The target is ribosome silencing factor from Desulfurella. Its site combines a stretch of strands with a neighboring helical region, and offers aromatic and aliphatic side chains interspersed with charged ones.

The target sequence: MNEILNILCEKKIENIKIIDMRRIQVLFDYFIIGTSNSLNQSLACIDELDKLNAINHVESDDKGDWILIDTGSTIVHLFSESKRKEIDLEYLWKDMPIETFKCK

The starting binder, an antibody Fv: VH: QVQLVQSGAEVKKPGASVKLSCKASGFTDTIRIYSWVRQAPGQGLEWMGEIIAFARAANYAQKFQGRVTITADTSTSTAYMELSSLRSEDTAVYYCARVGIYVDEDSDEPSIRYIDSWGQGTLVTVSS VL: DIQMTQSPSSLSASVGDKVTITCHASQGINNRLAWYQQKPGKAPKPLIYAASNLQSGVPSRFSGGGSGADYTLTISSLQPEDFATYYCQQSHSMRSTFGQGTKVEIK

Modelled complex:
């Protein structure tokens, strides 16, 4: 997980949140949610994660406004600002432990 | 017109499982969130759970935790609900639903979810 | 879980009457409240979302109001086709819940 967070920070992903999903019936441990300002920025994150051999699966909506990167125990969500507000995973799981990750 | 078309009625014995399907058609955008709601004869609506299809993450009502599994296949626009260890009190009409999202673009308020489409319902009868 | 309590459980009213149904949540739900109409033998139909927003195609005689924990559905002039059961639903918490329903009979 720290390697994933470092890559997101290096690629300037904004407002990174970590949701601890271990208390509910799911097949993974964490969501990482971040705001991407462009498809190219998101693709850069994917390329770096792929170099770590960390990616099991990648899905994207039609415009790249919501990209899901499955790394096994951690699911990374990269959103445009507007799509992030629309889907609002943070509100949906507000009863779970949520941590703001601050990049250095 | 948006339609949610559910699989046909089922008759089950106590202790069995049932898996219902719900196919979305006529939508111009991708359905992101499906919900399942049931209604026993003469009773009110009972929320069972929902899934964010793209995230493959589901929430379940506490009553059904451990007995219900909600899944979705985005490539076929189909949601599924499986209920195990059936009892006679599980006899009900099971509805699938599309969860819509309202965003007030002039506000910083979080988005608001609500059911904007309902399937026709599937009767599941559990008889001893 | 958030409990939703509707009042009344049933009512009878005449065509043209103003009908008000209330929905009380066990805690504040920040306008995450929707209303549905269900006629016998049919799936529910969306009426109101976000406490006060009318769903497309719903007649203007329906309106929603309230805030915090207390919400209302109002039918300004009851019509024969409004015979139905009405349900509120909160979507504030991760686990959504419905009210028990209010049956409206027209006499």
């Amino acid at each position: 997980m720290n390697e994933i967070l470092n890559i997101l920070c290096e690629k300037k992903i904004e407002n990174i949140k970590i949701i601890d999903m271990r208390r509910i019936q799911v097949l993974f441990d964490y969501f990482i949610i971040g705001t991407s300002n462009s498809l190219n920025q998101s693709l850069a994150c994917i390329d770096e994660l792929d170099k770590l051999n960390a990616i099991n699966h990648v899905e994207s909506d039609d415009k790249g406004d919501w990209i899901l990167i499955d790394t096994g125990s951690t699911i990374v969500h990269l959103f445009s600002e507007s799509k992030r507000k629309e889907i609002d995973l943070e509100y949906l799981w507000k009863d779970m432990p949520i941590e703001t990750f601050k990049c250095k | 017109q948006v339609q949610l078309v559910q699989s046909g009625a089922e008759v089950k014995k106590p202790g069995a499982s049932v898996k219902l399907s719900c196919k979305a058609s006529g939508f111009t955008d991708t359905i992101r969130i499906y919900s399942w709601v049931r209604q026993a004869p003469g009773q009110g609506l009972e929320w069972m759970g929902e899934i964010i299809a793209f995230a493959r993450a589901a929430n379940y009502a506490q009553k059904f935790q451990g007995r219900v599994t909600i899944t979705a296949d985005t490539s076929t626009s189909t949601a599924y609900m499986e209920l195990s260890s059936l009892r006679s009190e599980d006899t009900a009409v099971y509805y699938c639903a599309r969860v819509g999202i309202y965003v007030d673009e002039d506000s910083d308020e979080p988005s608001i979810r609500y059911i904007d489409s309902w399937g026709q319902g599937t009767l599941v009868t559990v008889s001893s | 879980d958030i409990q939703m309590t509707q009042s009344p459980s049933s009512l009878s009213a005449s065509v043209g009457d103003k009908v008000t149904i209330t929905c009380h949540a066990s805690q504040g739900i920040n306008n995450r409240l929707a209303w549905y109409q269900q006629k016998p033998g049919k799936a529910p139909k969306p009426l109101i979302y976000a406490a006060s927003n009318l769903q497309s195609g719903v007649p203007s005689r329906f309106s929603g109001g309230g805030s915090g924990a207390d919400y209302t559905l109002t039918i300004s002039s009851l019509q024969p086709e409004d015979f139905a059961t009405y349900y509120c639903q909160q979507s504030h918490s991760m686990r959504s819940t419905f009210g028990q329903g209010t049956k409206v009979e027209i006499k």

Every effect reported here reflects how a structure prediction model rates the interface, so structures and outcomes alike are computed, not measured. Numbering is sequential along each chain. Binder residues carry VH or VL, and the rest are the target's.

At the outset, CDR-H2 lies against Trp66 and Trp93, CDR-H3 runs along Lys85 to Leu92, and VL meets Tyr91 and Lys94. Each step starts from the best design so far, which we call the baseline.

We begin with lysine in place of VH Arg32, isoleucine in place of VH Ala55 and serine in place of VH Val103. The modelled interaction gets much weaker. No reliable pose emerges, so we have no new contacts to inspect. The alanine sits lightly against Phe31, Leu68 and His77, where isoleucine might be crowded, but any of the three changes could be responsible.

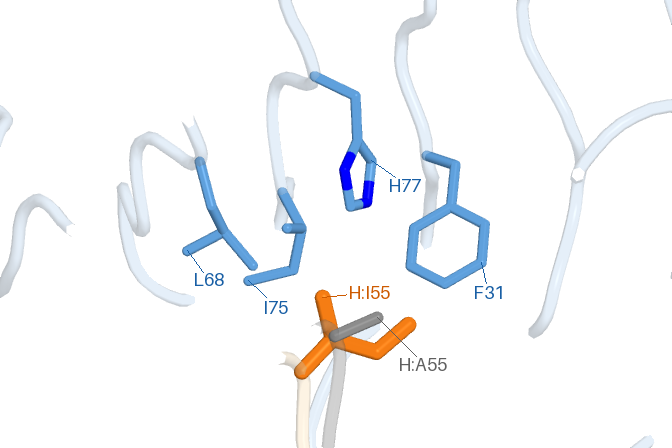
Isoleucine (orange) in place of VH Ala55 (gray), with target Phe31, Leu68, Ile75 and His77 in blue. Throughout, dashed lines are the polar contacts of just the one model drawn; only those that persist from model to model count as bonds in the text.

Next comes proline in place of VH Val103, in CDR-H3, and the design is predicted to bind worse. Valine rests against Lys85 and Glu86, whereas proline makes no lasting contact. The backbone hydrogen bond from VH Asp104 to Lys85 also goes, suggesting that proline's rigid ring reshapes the loop.

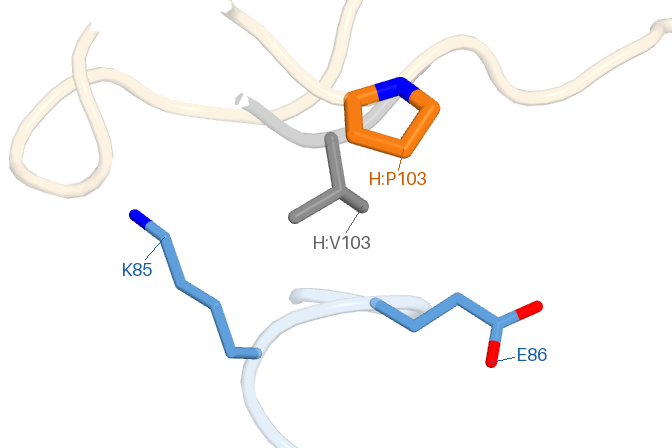
Proline in place of VH Val103, beside Lys85 and Glu86.

With tyrosine in place of VH Asn59, in CDR-H2, the modelled interaction gets stronger. Asparagine touches Trp93 and hydrogen-bonds to it. Tyrosine gives up that bond but covers both Leu92 and Trp93, and a broad ring plausibly suits this nonpolar pair. Meanwhile, Gln25 switches its hydrogen bond from VH Gln65 to the backbone of VH Ala58. We carry the tyrosine forward.

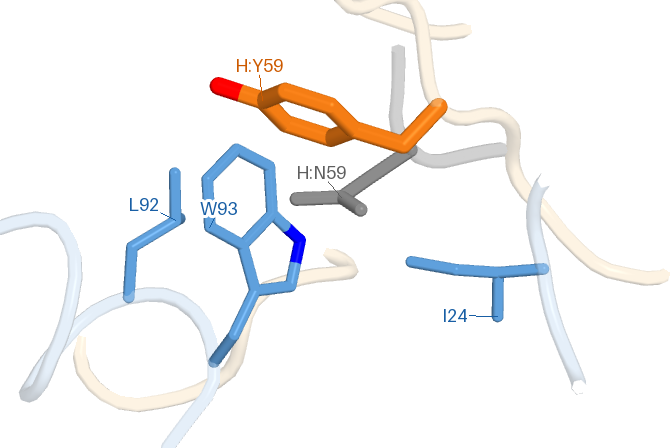
Tyrosine in place of VH Asn59, with Ile24, Leu92 and Trp93.

Now take leucine in place of VH Ile52, threonine in place of VH Phe54 and alanine in place of VH Val103. This design is predicted to bind far worse. Leucine settles against Trp93, but threonine keeps only Trp66 where phenylalanine also spans Glu59 and Ser60, and alanine merely grazes Glu86. Lost coverage is a likely cause, though we cannot apportion it.

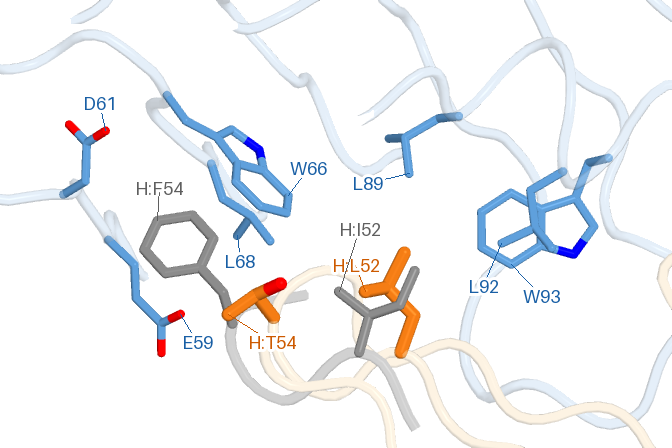
Threonine in place of VH Phe54 and leucine in place of VH Ile52, near Glu59, Trp66 and Trp93.

Threonine in place of VH Ala55, in CDR-H2, makes the modelled interaction much weaker. Alanine contacts Trp66, and threonine adds His77 and Leu89. Yet the Gln25 bond disappears, as does some VL packing against Tyr91 and Lys94. Perhaps a branched, polar side chain fits this largely nonpolar spot only by displacing the binder.

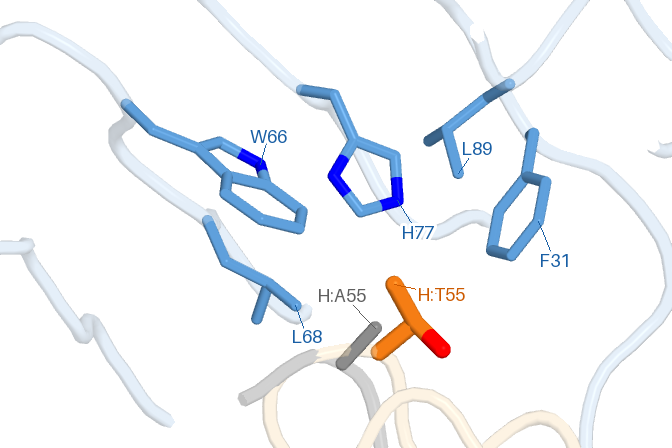
Threonine in place of VH Ala55, among Phe31, Trp66, His77 and Leu89.

Over in CDR-L1, we have histidine in place of VL Arg32. The design is predicted to bind better and becomes the baseline. Both side chains lie against Tyr91, and elsewhere VH Asp104 loses its backbone bond to Lys85, so the contacts do not explain the gain. A compact ring may simply partner tyrosine better than a flexible, charged chain does.

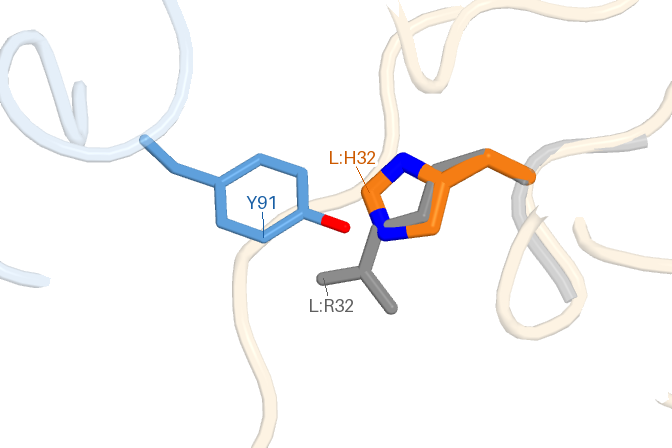
Histidine in place of VL Arg32, next to Tyr91.

Histidine in place of VH Val103 leaves the modelled interaction essentially unchanged. Like valine, it leans on Lys85 and Glu86. Nearby gains and losses seem to cancel: for instance, VH Ser111 picks up a hydrogen bond to the Lys85 backbone while VH Ser107 loses its bond to that residue. The baseline keeps valine.

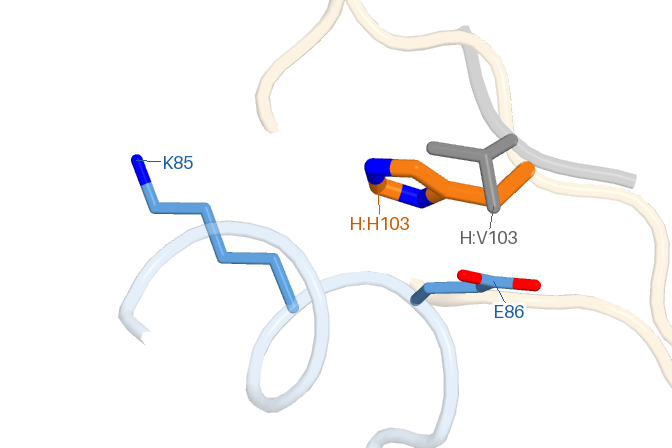
Histidine in place of VH Val103, beside Lys85 and Glu86.

The next step puts alanine in place of VH Tyr59 and glutamine in place of both VH Ser107 and VH Asp108. Here the modelled interaction gets weaker. Alanine loses Leu92 and hardly reaches Trp93, consistent with the tyrosine's earlier benefit. The glutamines may contribute too, since the first trades a backbone bond to Lys85 for packing and the second finds no steady partner.

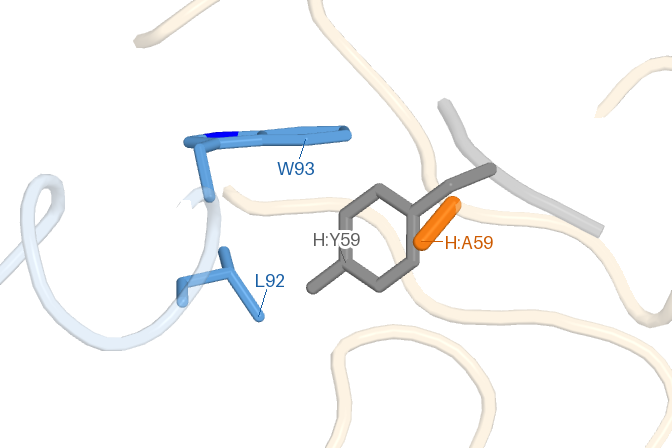
Alanine in place of VH Tyr59, with Leu92 and Trp93.

With tryptophan in place of VH Arg113, in CDR-H3, the design is predicted to bind worse. Arginine only brushes Leu92, while tryptophan presses against Ile87 and Leu92 and hydrogen-bonds to the Ile87 backbone. These local gains do not account for the result. The Gln25 bond is lost, so accommodating the bulky ring may carry a cost elsewhere.

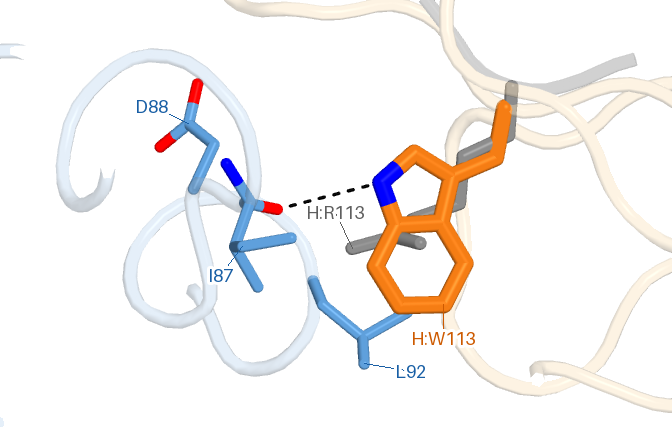
Tryptophan in place of VH Arg113, with Ile87, Asp88 and Leu92.

Back in CDR-H2, consider histidine in place of VH Phe54. The modelled interaction gets far weaker. Histidine keeps the contacts with Glu59, Ser60 and Trp66 and adds a hydrogen bond to the Trp66 backbone, although the Gln25 bond goes again. Burying a more polar ring probably costs more than the new bond repays, a reading that also fits threonine here.

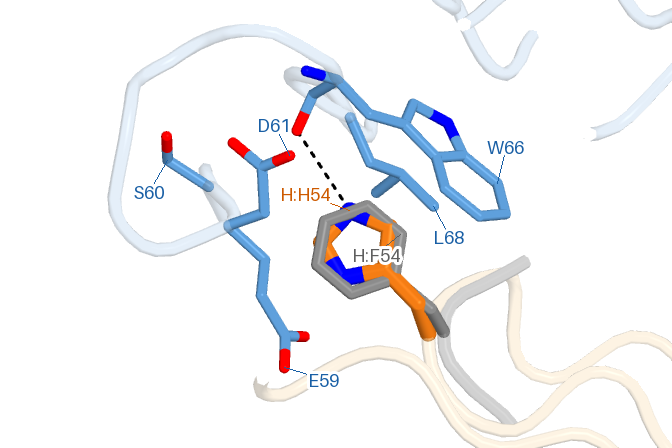
Histidine in place of VH Phe54, near Glu59, Ser60, Trp66 and Leu68.

With glutamine in place of VH Arg32, in CDR-H1, predicted binding stays about the same. Neither side chain holds a steady contact with the target, which is presumably why removing the charge matters so little. The baseline stands.

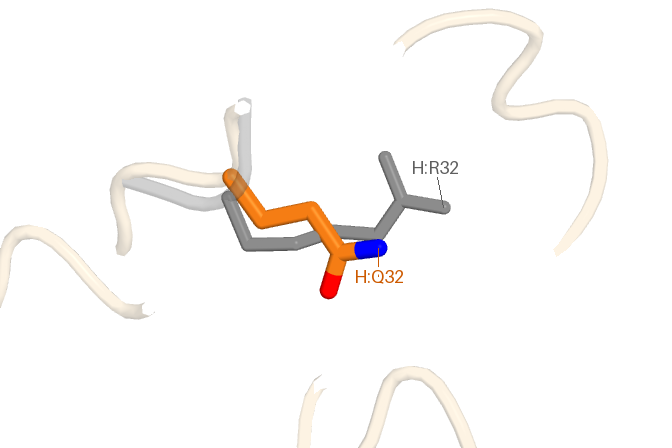
Glutamine in place of VH Arg32, with no target residue near enough to show.

Then comes histidine in place of VH Ser111, in CDR-H3, and the design is predicted to bind much worse. Serine hydrogen-bonds to the Glu86 backbone and, through its own backbone, to Asp88. The variant cannot be placed on the target with confidence, so we can only infer that this close approach leaves too little room for a ring.

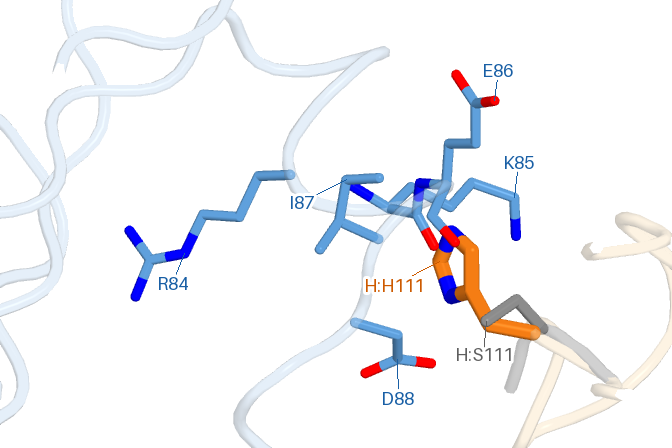
Histidine in place of VH Ser111, overlaid on the baseline pose beside target Arg84 through Asp88.

We turn to methionine in place of VH Ile52, with asparagine in place of both VH Ser107 and VH Pro110. The modelled interaction weakens sharply. Methionine engages Trp66, Ile87 and Leu89, whereas isoleucine makes only glancing contacts. VH Asn110 still meets Tyr91, but VH Asn107 drops the bond to Lys85, and other packing on Lys85 and Glu86 vanishes along with the Gln25 bond. Crowding by methionine or a loosened CDR-H3 could be responsible.

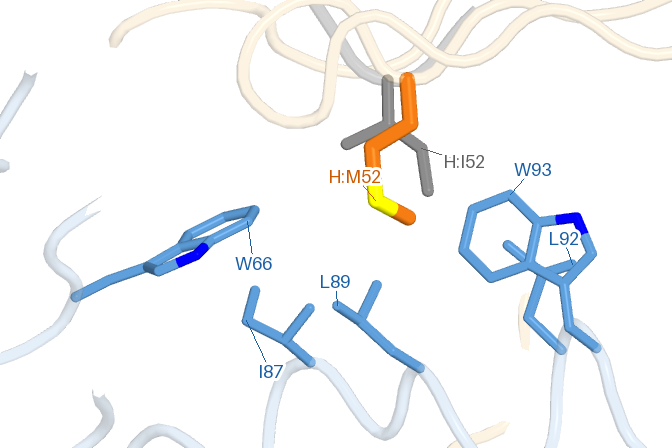
Methionine in place of VH Ile52, among Trp66, Ile87, Leu89 and Trp93.

Another step combines valine in place of VH Ile52, histidine in place of VH Val103 and aspartate in place of VL His92. The design is predicted to bind better, and all three join the baseline. Valine nestles against Trp93, and histidine keeps Lys85 and Glu86. In CDR-L3, aspartate preserves the hydrogen bonds to Tyr91 and Lys94 while shifting its packing from Lys94 to Tyr91. Its charge may suit the nearby lysine, though no salt bridge appears. Because VH His103 alone is neutral, the gain likely comes from the other changes or from the combination.

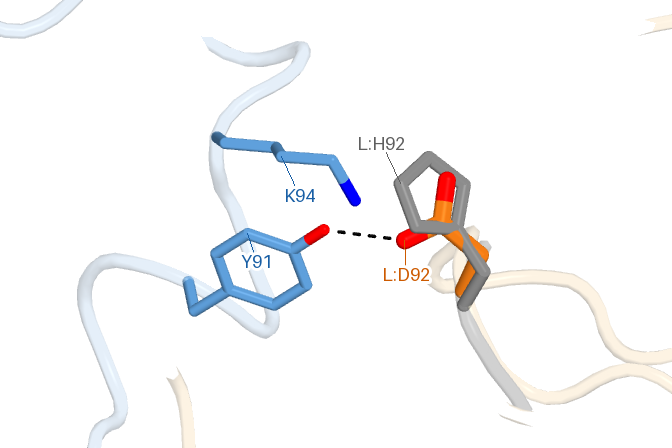
Aspartate in place of VL His92, with Tyr91 and Lys94.

Now we have tyrosine in place of VH Val52, phenylalanine in place of VL His32 and asparagine in place of VL Ser93. The modelled interaction becomes much weaker. The binder shifts, taking these positions away from Trp93, Tyr91 and Lys94: tyrosine meets Leu43, phenylalanine meets Asn40, and asparagine skims Leu39 and Lys63. Tyrosine may be too large for the original fit, but its effect is not isolated.

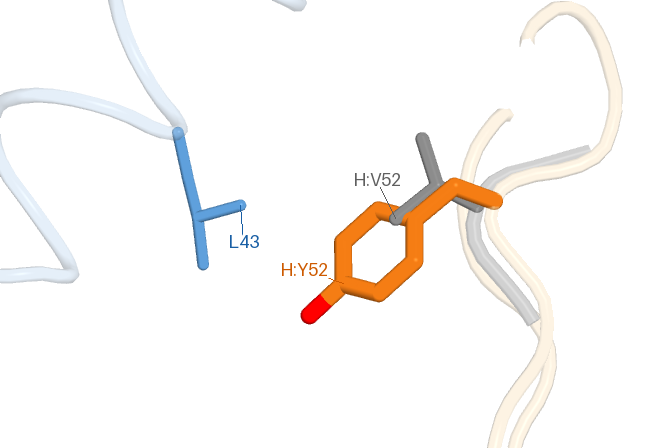
Tyrosine in place of VH Val52, near Leu43, with the previous binder overlaid on the new pose.

The best design overall therefore carries VH Val52, VH Tyr59, VH His103, VL His32 and VL Asp92. It is predicted to bind far better than the starting design, and its interface is modelled with confidence.

Its sequence: VH: QVQLVQSGAEVKKPGASVKLSCKASGFTDTIRIYSWVRQAPGQGLEWMGEIVAFARAAYYAQKFQGRVTITADTSTSTAYMELSSLRSEDTAVYYCARVGIYHDEDSDEPSIRYIDSWGQGTLVTVSS VL: DIQMTQSPSSLSASVGDKVTITCHASQGINNHLAWYQQKPGKAPKPLIYAASNLQSGVPSRFSGGGSGADYTLTISSLQPEDFATYYCQQSDSMRSTFGQGTKVEIK

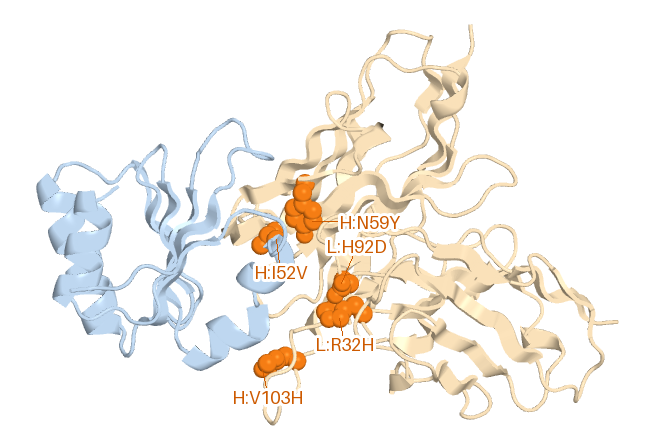
The final complex, with the target in pale blue, the binder in pale orange and side chains that differ from the start as orange spheres.

So what does this target want? The predictions favor rings at particular places: phenylalanine at VH 54 against Trp66 and Leu68, tyrosine at VH 59 across Leu92 and Trp93, and histidine at VL 32 against Tyr91. They favor small side chains where the fit seems close, namely alanine at VH 55 and serine at VH 111, which bonds to the target's backbone. Valine at VH 52 and aspartate at VL 92 are supported only as part of a combination, while VH 103 accepts valine or histidine against Lys85 and Glu86. The best design also retains a salt bridge from VH Arg56 to Glu59.

The predictions disfavor a polar residue at VH 54, proline at VH 103, and added bulk at VH 55, 111 or 113. They also caution against judging a change by its local contacts alone. Several designs that are predicted to bind worse gain contacts at the changed residue while losing others, most often the bond from the VH Ala58 backbone to Gln25.